Substitutions in a nanobody designed against SdhE

The target is the FAD assembly factor SdhE.

Target sequence: MIVETSEARLKRMRMRSWRRGTKEMDLILGPWADEMLASLDEATLTLYDALLEENDQDLYLWVSGALPCPEVYAELLTTIAHFARSRHLNVRA

Starting nanobody sequence: QLQLVESGGGLVQAGGSMRLSCAASRNVIYFTMGWHRQAPGKQRELVAKIFGKIAGYADSVKGRFTISRDNTKNTVYLQMNSLKVEDTAVYYCAAKDSSEEETYWGQGTQVTVSS

Co-folded model of the target and the binder:
């Protein structure tokens, strides 16, 4: 069994962030991963990797605030949602 | 416009600690805030960045440096512990709009670590 390198892990996680079942989820997770993923500590990377395994319907309901999320994801999803909202608030002229 | 003003730099002995501050001229809640550094003859490199409460670090400073922010004061901090001579550089505060390519920079503050 080949152990996944740090570089390969980041590439996989970035790909998984951009390759969701909907365009909305792509745009929520993808830019976040592009900006932050390479600099995150191991604990946060592990948590985000677990988040990537959740289904898109649950993720969307959590990030939109329609349903409460599992407490373990609360800070992470709040941050991701805020990042996504800031991108929509900064329309280019 | 967004203006960034660093403070807190100076001379410190190896093994010591120092805290840098970066005051922003307006609300930066929607910006990725960060610290970069540039040693003589080297390229500017990322040290730490933060968006919301989530921070990230360069490998060379993990475990020694902590970035934080106080949104009520529009201020970002870099706590530097266990300083090494190799940490000697000009440290720059940066603010990046999450949806744009534009980065705003401060003037820089010198940190000198003596053996």
């Amino acid at each position: 069994m080949i152990v996944e390198t740090s570089e390969a892990r980041l590439k996989r996680m970035r790909m998984r962030s951009w390759r969701r079942g909907t365009k909305e989820m792509d745009l929520i997770l993808g830019p976040w991963a592009d900006e932050m993923l390479a600099s995150l500590d191991e604990a946060t990377l592990t948590l985000y990797d677990a988040l990537l395994e959740e289904n898109d319907q649950d993720l969307y309901l959590w990030v939109s605030g329609a349903l409460p999320c599992p407490e373990v994801y609360a800070e992470l999803l709040t941050t991701i949602a805020h990042f996504a909202r800031s991108r929509h608030l900064n329309v280019r002229a | 416009q967004l203006q960034l003003v660093e403070s807190g730099g100076g001379l410190v002995q190896a093994g010591g600690s120092m805290r840098l501050s970066c005051a922003a001229s307006r609300n930066v809640i929607y910006f990725t805030m960060g610290w970069h550094r540039q040693a003589p003859g080297k390229q500017r490199e990322l040290v730490a960045k933060i968006f919301g409460k989530i921070a990230g670090y360069a490998d060379s400073v993990k475990g020694r440096f902590t970035i934080s922010r106080d949104n009520t004061k529009n201020t970002v901090y870099l706590q530097m512990n266990s300083l090494k001579v190799e940490d000697t550089a000009v440290y720059y505060c940066a603010a990046k709009d999450s949806s744009e390519e534009e980065t705003y920079w401060g003037q820089g503050t010198q940190v000198t670590v003596s053996s």

All structures and effects described here come from computation, not from experiment.

1. Q: Does Gly56Leu leave the predicted affinity of the binder intact? A: No, predicted affinity drops sharply. Gly56, in the binder's CDR2 loop, lies just within reach of the target's Met36, Ser39 and Leu40. With leucine there, the binder cannot be placed reliably on the target, which suggests there is little room for a bulky side chain. The starting design remains the current lead.

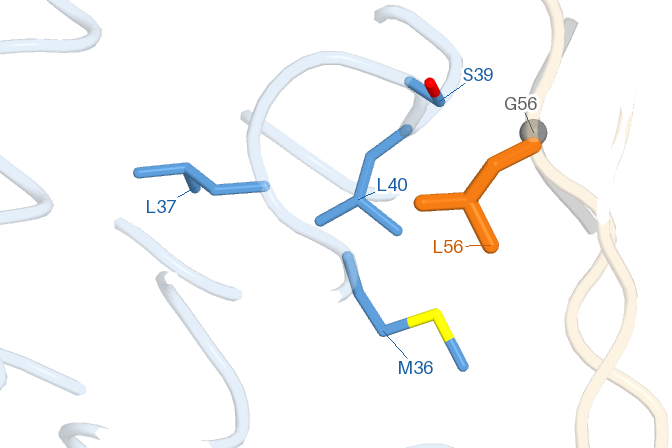
Gly56Leu, with the old residue in gray, the new one in orange, and target Met36, Leu37, Ser39 and Leu40 in blue. Throughout, dashed lines are the polar contacts of just the one model drawn; the text goes by what most predictions agree on, which may be fewer bonds.

2. Q: If Phe51Leu were made, would you call the result a stronger or weaker binder? A: Weaker, by prediction. Phe51 in CDR2 rests against Thr79, His82 and Phe83 on a target helix, whereas the mutant has no well-defined binding position. Leucine is also hydrophobic, but probably cannot replace the broad face of an aromatic ring.

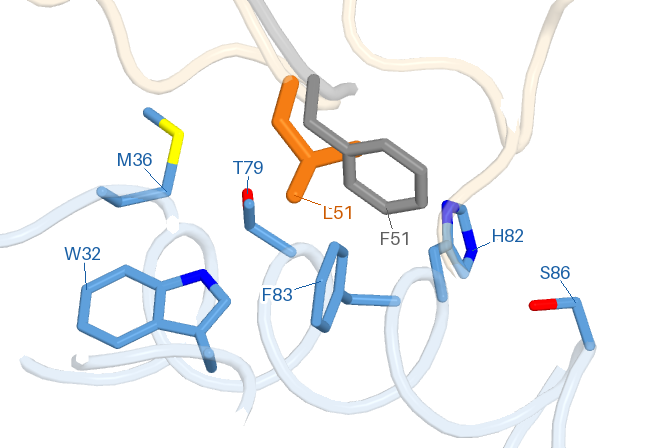
Phe51Leu among target residues including Thr79, His82 and Phe83.

3. Q: Would Ser99Pro hurt how this binder sticks to the target? A: Yes, it is predicted to hurt badly. Ser99 in CDR3 lies against the target's Arg87, and with proline the modelled complex becomes uncertain. Proline restricts the backbone and removes its amide hydrogen, so it may prevent the loop from taking a suitable shape.

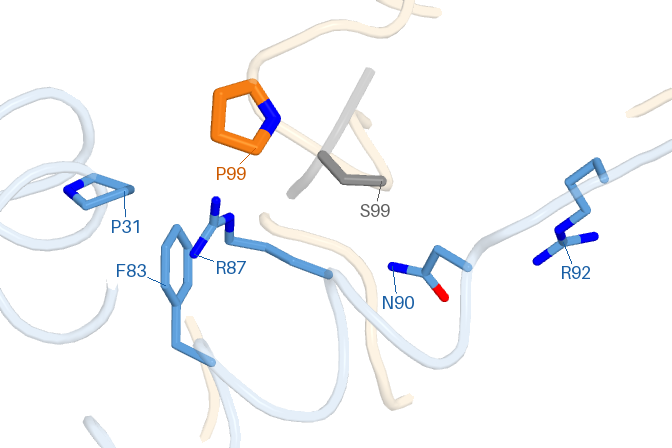
Ser99Pro near target Phe83, Arg87, Asn90 and Arg92.

4. Q: Does Asp97Phe leave the binder's affinity intact? A: No, computed affinity drops. Asp97 in CDR3 forms a hydrogen bond with the target's Asn90, which a phenylalanine side chain cannot do. The mutant's placement is too doubtful to read contacts from, so the missing bond and the added bulk are both possible causes.

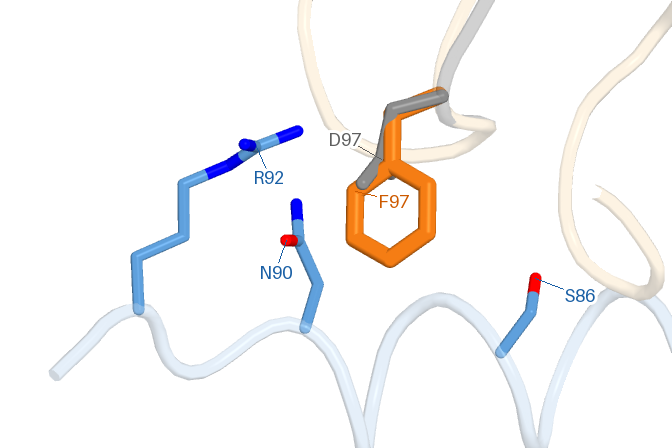
Asp97Phe with target Ser86, Asn90 and Arg92.

5. Q: With Lys49Arg, would you expect a stronger or weaker binder? A: Weaker, as modelled. Lys49 in CDR2 makes a salt bridge to the target's Glu35, donates a hydrogen bond to that residue's backbone, and leans on target Met36 and Ser39. Arginine keeps the charge, yet no convincing complex emerges. Its larger, flat tip may fit poorly where lysine reaches both side chain and backbone.

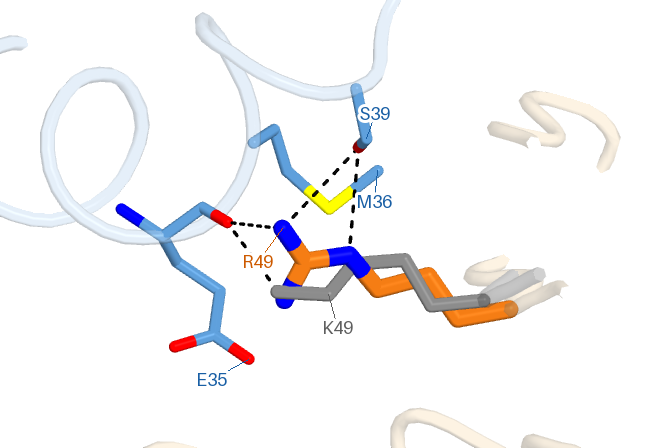
Lys49Arg beside target Glu35, Met36 and Ser39.

6. Q: Would Lys49Ile hurt the binder's hold on the target? A: Yes, it is predicted to hurt. Isoleucine's side chain can supply neither the salt bridge nor the hydrogen bond to target Glu35, and the binding arrangement is again unclear. Together with the arginine result, this suggests that the position needs both the charge and the slender shape of lysine.

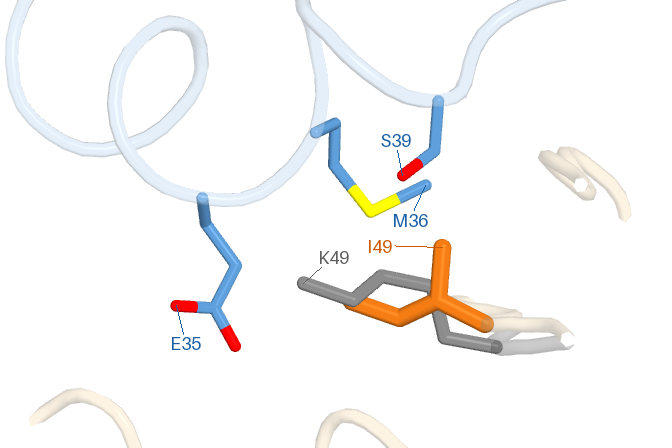
Lys49Ile beside target Glu35, Met36 and Ser39.

7. Q: Does Tyr30Gln leave the binder's affinity intact? A: No, predicted affinity actually increases. Tyr30 in CDR1 sits against the target's His82 and Ser86. Glutamine keeps only the Ser86 contact, and binder Lys49 also loses its contact with target Ser39. These losses do not explain the gain, though a smaller polar side chain may suit this spot. The mutant becomes the current lead.

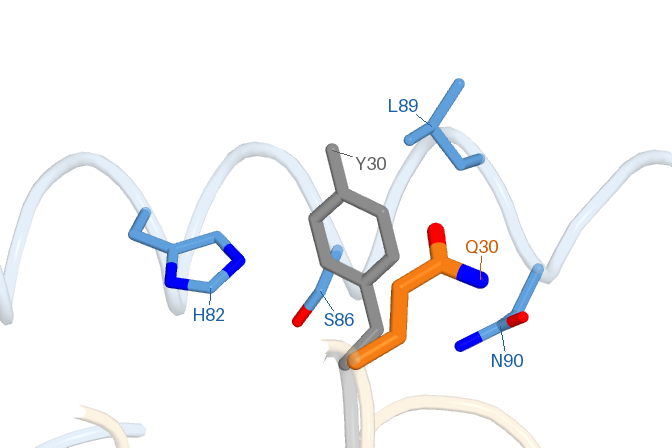
Tyr30Gln with target His82, Ser86, Leu89 and Asn90.

8. Q: If Ala55Tyr were made, would you call the result a stronger or weaker binder? A: Much weaker, by prediction. Ala55 in CDR2 only grazes the target's Met36 and Leu40, and the tyrosine mutant finds no dependable fit. As at neighbouring position 56, a large side chain may crowd the interface or distort the loop.

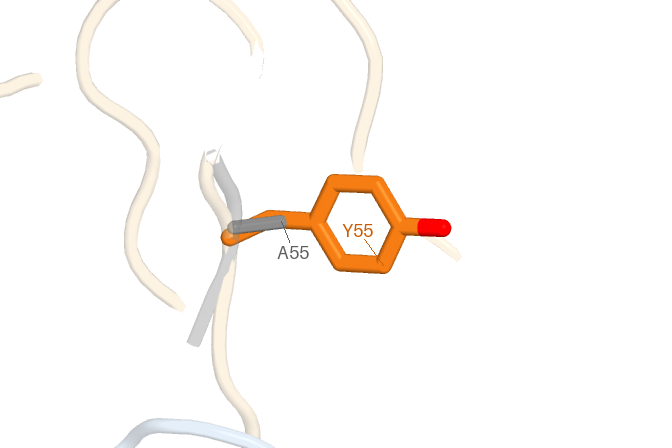
Ala55Tyr, with no target residue close enough to be drawn.

9. Q: Would Ile54Glu hurt how this binder sticks to the target? A: Yes, a large loss is predicted. Ile54 in CDR2 nestles against the target's Trp32, Leu76 and Thr79, a mostly nonpolar patch. With glutamate, where the binder sits is no longer clear. Burying a carboxylate in this patch would probably strip away its water with little in return.

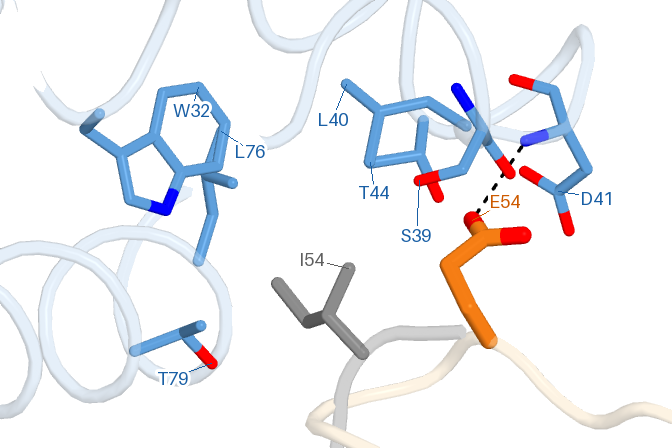
Ile54Glu among target residues including Trp32, Leu76 and Thr79.

10. Q: Does Ser98His leave the binder's affinity as it is? A: No, computed affinity actually increases greatly. Ser98 in CDR3 touches the target's Phe83 and Arg87 and hydrogen-bonds to its Ser86. Histidine gives up that bond, keeps the other contacts and also reaches target Glu35. Meanwhile, target Ser86 gains a contact with binder Phe51 and a backbone-to-backbone hydrogen bond with binder Ser99. The ring seems to fill the site better and help seat its neighbours. His98 joins Gln30 in the current lead.

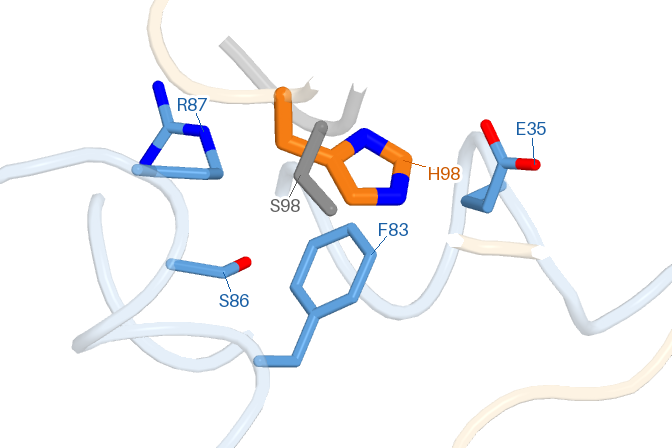
Ser98His with target Glu35, Phe83, Ser86 and Arg87.

11. Q: With Gln30Leu, would you expect a stronger or weaker binder? A: Much weaker, as modelled. In the current lead, Gln30 only brushes the target's His82 and Ser86, yet leucine leaves the whole complex in doubt. Such light contacts hardly explain so large an effect, although a preference for polar groups here would agree with the earlier result.

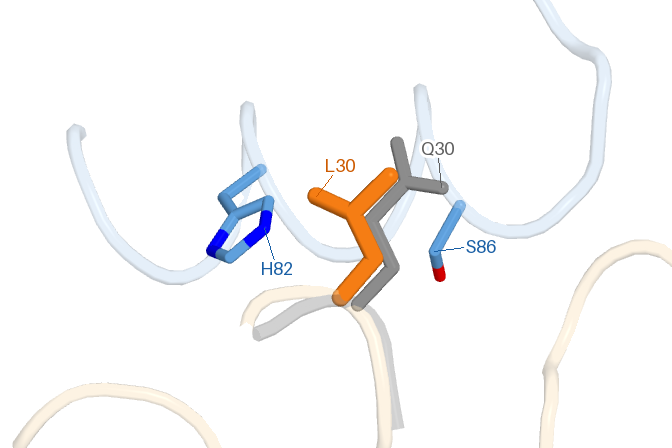
Gln30Leu laid onto the earlier design's pose, near target His82 and Ser86.

12. Q: Would Phe51Tyr hurt the binder's hold on the target? A: Yes, it is predicted to hurt. The ring still lies against target Thr79, His82 and Phe83. Tyrosine adds hydrogen bonds to the backbone of His82 and Phe83 and to the side chains of His82 and Ser86, the last replacing a packing contact. Binder Gln30 also settles against His82. The added contacts do not account for the loss; perhaps burying the hydroxyl costs more than its bonds repay.

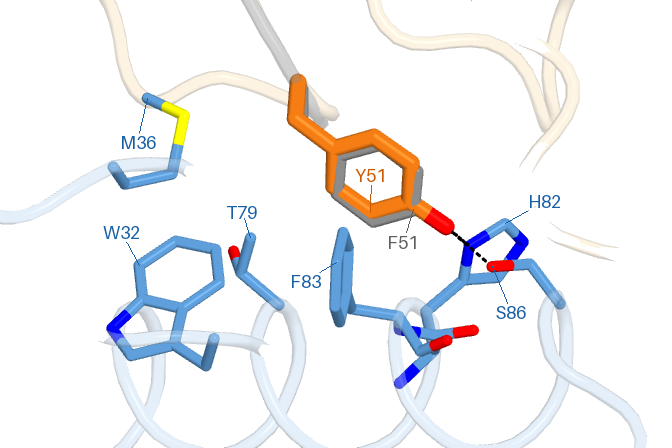
Phe51Tyr among target residues including Thr79, His82, Phe83 and Ser86.

13. Q: Does Glu102Arg leave the binder's affinity intact? A: Yes, predicted affinity is essentially intact. Neither glutamate nor arginine at this CDR3 position makes lasting contact with the target, which probably explains why even a charge reversal matters so little. The current lead keeps Glu102.

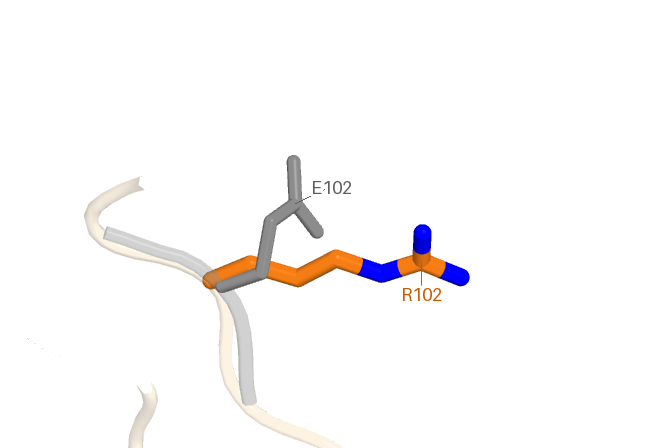
Glu102Arg, with no target residue near enough to be drawn.

14. Q: If Ser99Leu were made, would you call the result a stronger or weaker binder? A: Neither; the prediction is comparable to before. Ser99 now shares a backbone hydrogen bond with target Ser86, and both touches and hydrogen-bonds to target His88. Leucine keeps all but the bond to His88, while binder His98 loses contact with target Arg87. Those interactions appear dispensable, but with no gain the substitution is not carried forward.

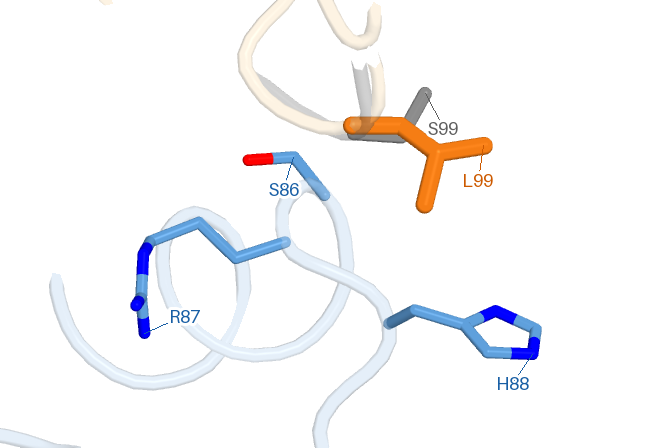
Ser99Leu beside target Ser86, Arg87 and His88.

15. Q: Would Ser99Ala hurt how this binder sticks to the target? A: No, no real effect is predicted. Alanine merely skims target Ser86, without the backbone bond or the interactions with target His88, and binder His98 again parts from target Arg87. Position 99 thus seems tolerant, and proline's earlier effect more likely reflects its constrained backbone. The current lead keeps serine.

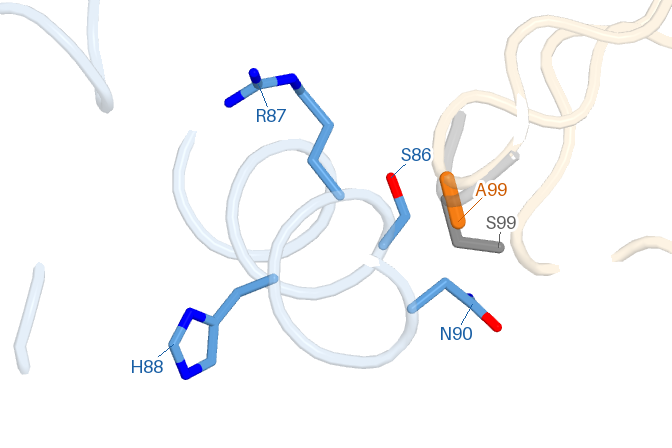
Ser99Ala beside target Ser86, Arg87, His88 and Asn90.

16. Q: Does His98Tyr leave the binder's affinity intact? A: No, computed affinity drops steeply. Like histidine, tyrosine touches the target's Glu35, Phe83 and Arg87, and it adds a hydrogen bond to Glu35. The backbone bond between binder Ser99 and target Ser86 disappears, but Ser99Ala loses that too without harm, so the contacts leave the drop unexplained. The longer side chain may strain the loop.

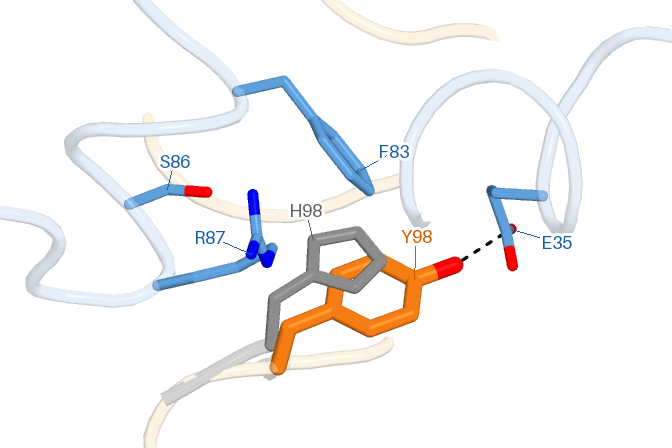
His98Tyr with target Glu35, Phe83, Ser86 and Arg87.

17. Q: If Phe51Leu were made now, alongside Gln30 and His98, would the binder be stronger or weaker? A: Much weaker, by prediction. Leucine retains contact with target Thr79 and Phe83 and picks up Met36, but no longer reaches His82 or Ser86. Binder His98 also loses target Arg87. Leucine fares worse in both backgrounds, which suggests that the phenyl ring is needed to span this helix face.

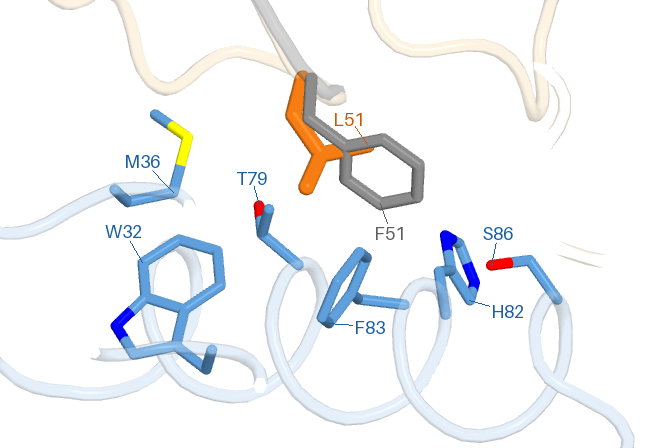
Phe51Leu with target residues including Met36, Thr79, His82, Phe83 and Ser86.

18. Q: Would Lys53Arg hurt the binder's hold on the target? A: No, little change is expected. Either side chain at this CDR2 position rests against the target's Glu75, so one long, positive residue apparently stands in for the other, unlike at position 49. Binder His98 loses its contact with target Arg87 at no evident cost. Lys53 stays in the current lead.

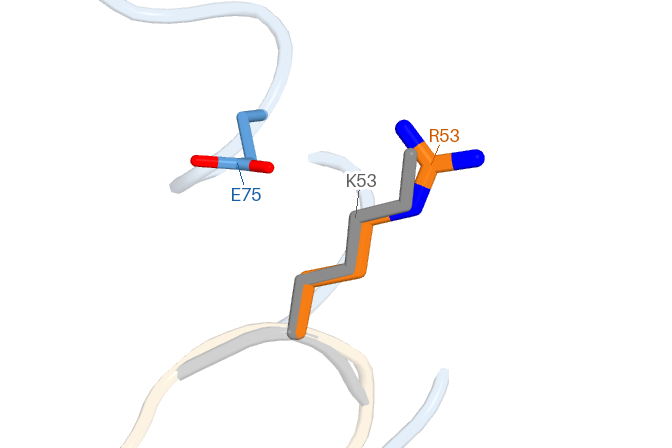
Lys53Arg next to target Glu75.

19. Q: Does Gln30Asp leave the binder's affinity intact? A: No, predicted affinity actually increases. Where glutamine makes only glancing contact with the target's His82 and Ser86, aspartate forms a hydrogen bond with His82. Its short side chain probably holds an acceptor at a good distance from the histidine ring. The gain comes despite binder Lys53 losing contact with target Glu75, and Asp30 is carried forward.

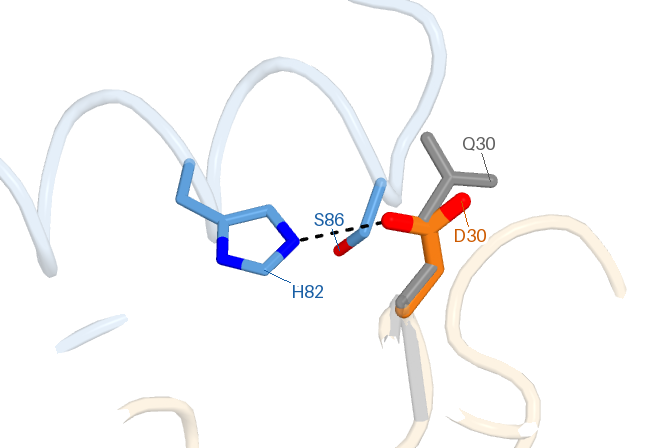
Gln30Asp near target His82 and Ser86.

The best design overall is Tyr30Asp/Ser98His relative to the start. It is predicted to bind far better, and its interface is modelled with confidence.

Final sequence: QLQLVESGGGLVQAGGSMRLSCAASRNVIDFTMGWHRQAPGKQRELVAKIFGKIAGYADSVKGRFTISRDNTKNTVYLQMNSLKVEDTAVYYCAAKDHSEEETYWGQGTQVTVSS

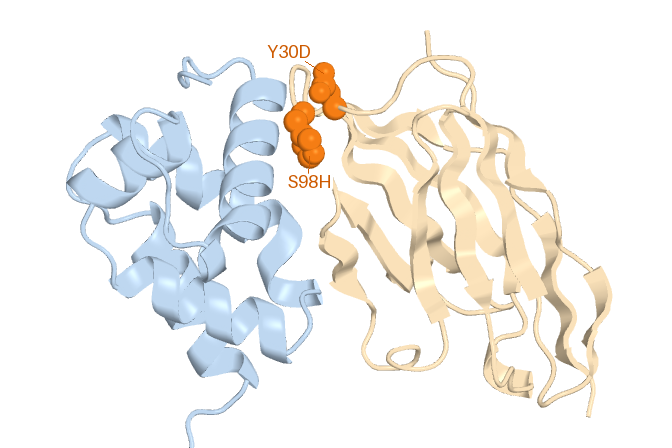
The whole final complex, with the target in pale blue, the binder in pale orange, and the side chains that differ from the start as orange spheres.

Against SdhE, the predictions favor a hydrophobic centre supplied by CDR2. Binder Phe51 lies across target Thr79, His82, Phe83 and Ser86, and binder Ile54 covers target Trp32, Leu76 and Thr79. Beside this centre, the binder's Lys49 and Lys96 form salt bridges with target Glu35, and the backbone of binder Tyr57 bonds to that of target Ser39, although positions 57 and 96 are untested. At binder position 98, histidine suits the space among target Glu35, Phe83 and Arg87 better than the smaller serine or the larger tyrosine. At position 30, the favored choice is aspartate, a short polar partner for target His82.

The predictions argue against bulky residues at binder positions 55 and 56, a negative charge at 54, proline at 99, and nonpolar replacements at 30, 49 and 97. Even the conservative Lys49Arg and Phe51Tyr lose ground, while position 53 accepts arginine, 99 accepts alanine or leucine, and 102 accepts a charge reversal. Overall, they favor side chains whose size and polarity match their site over those that simply add hydrogen bonds.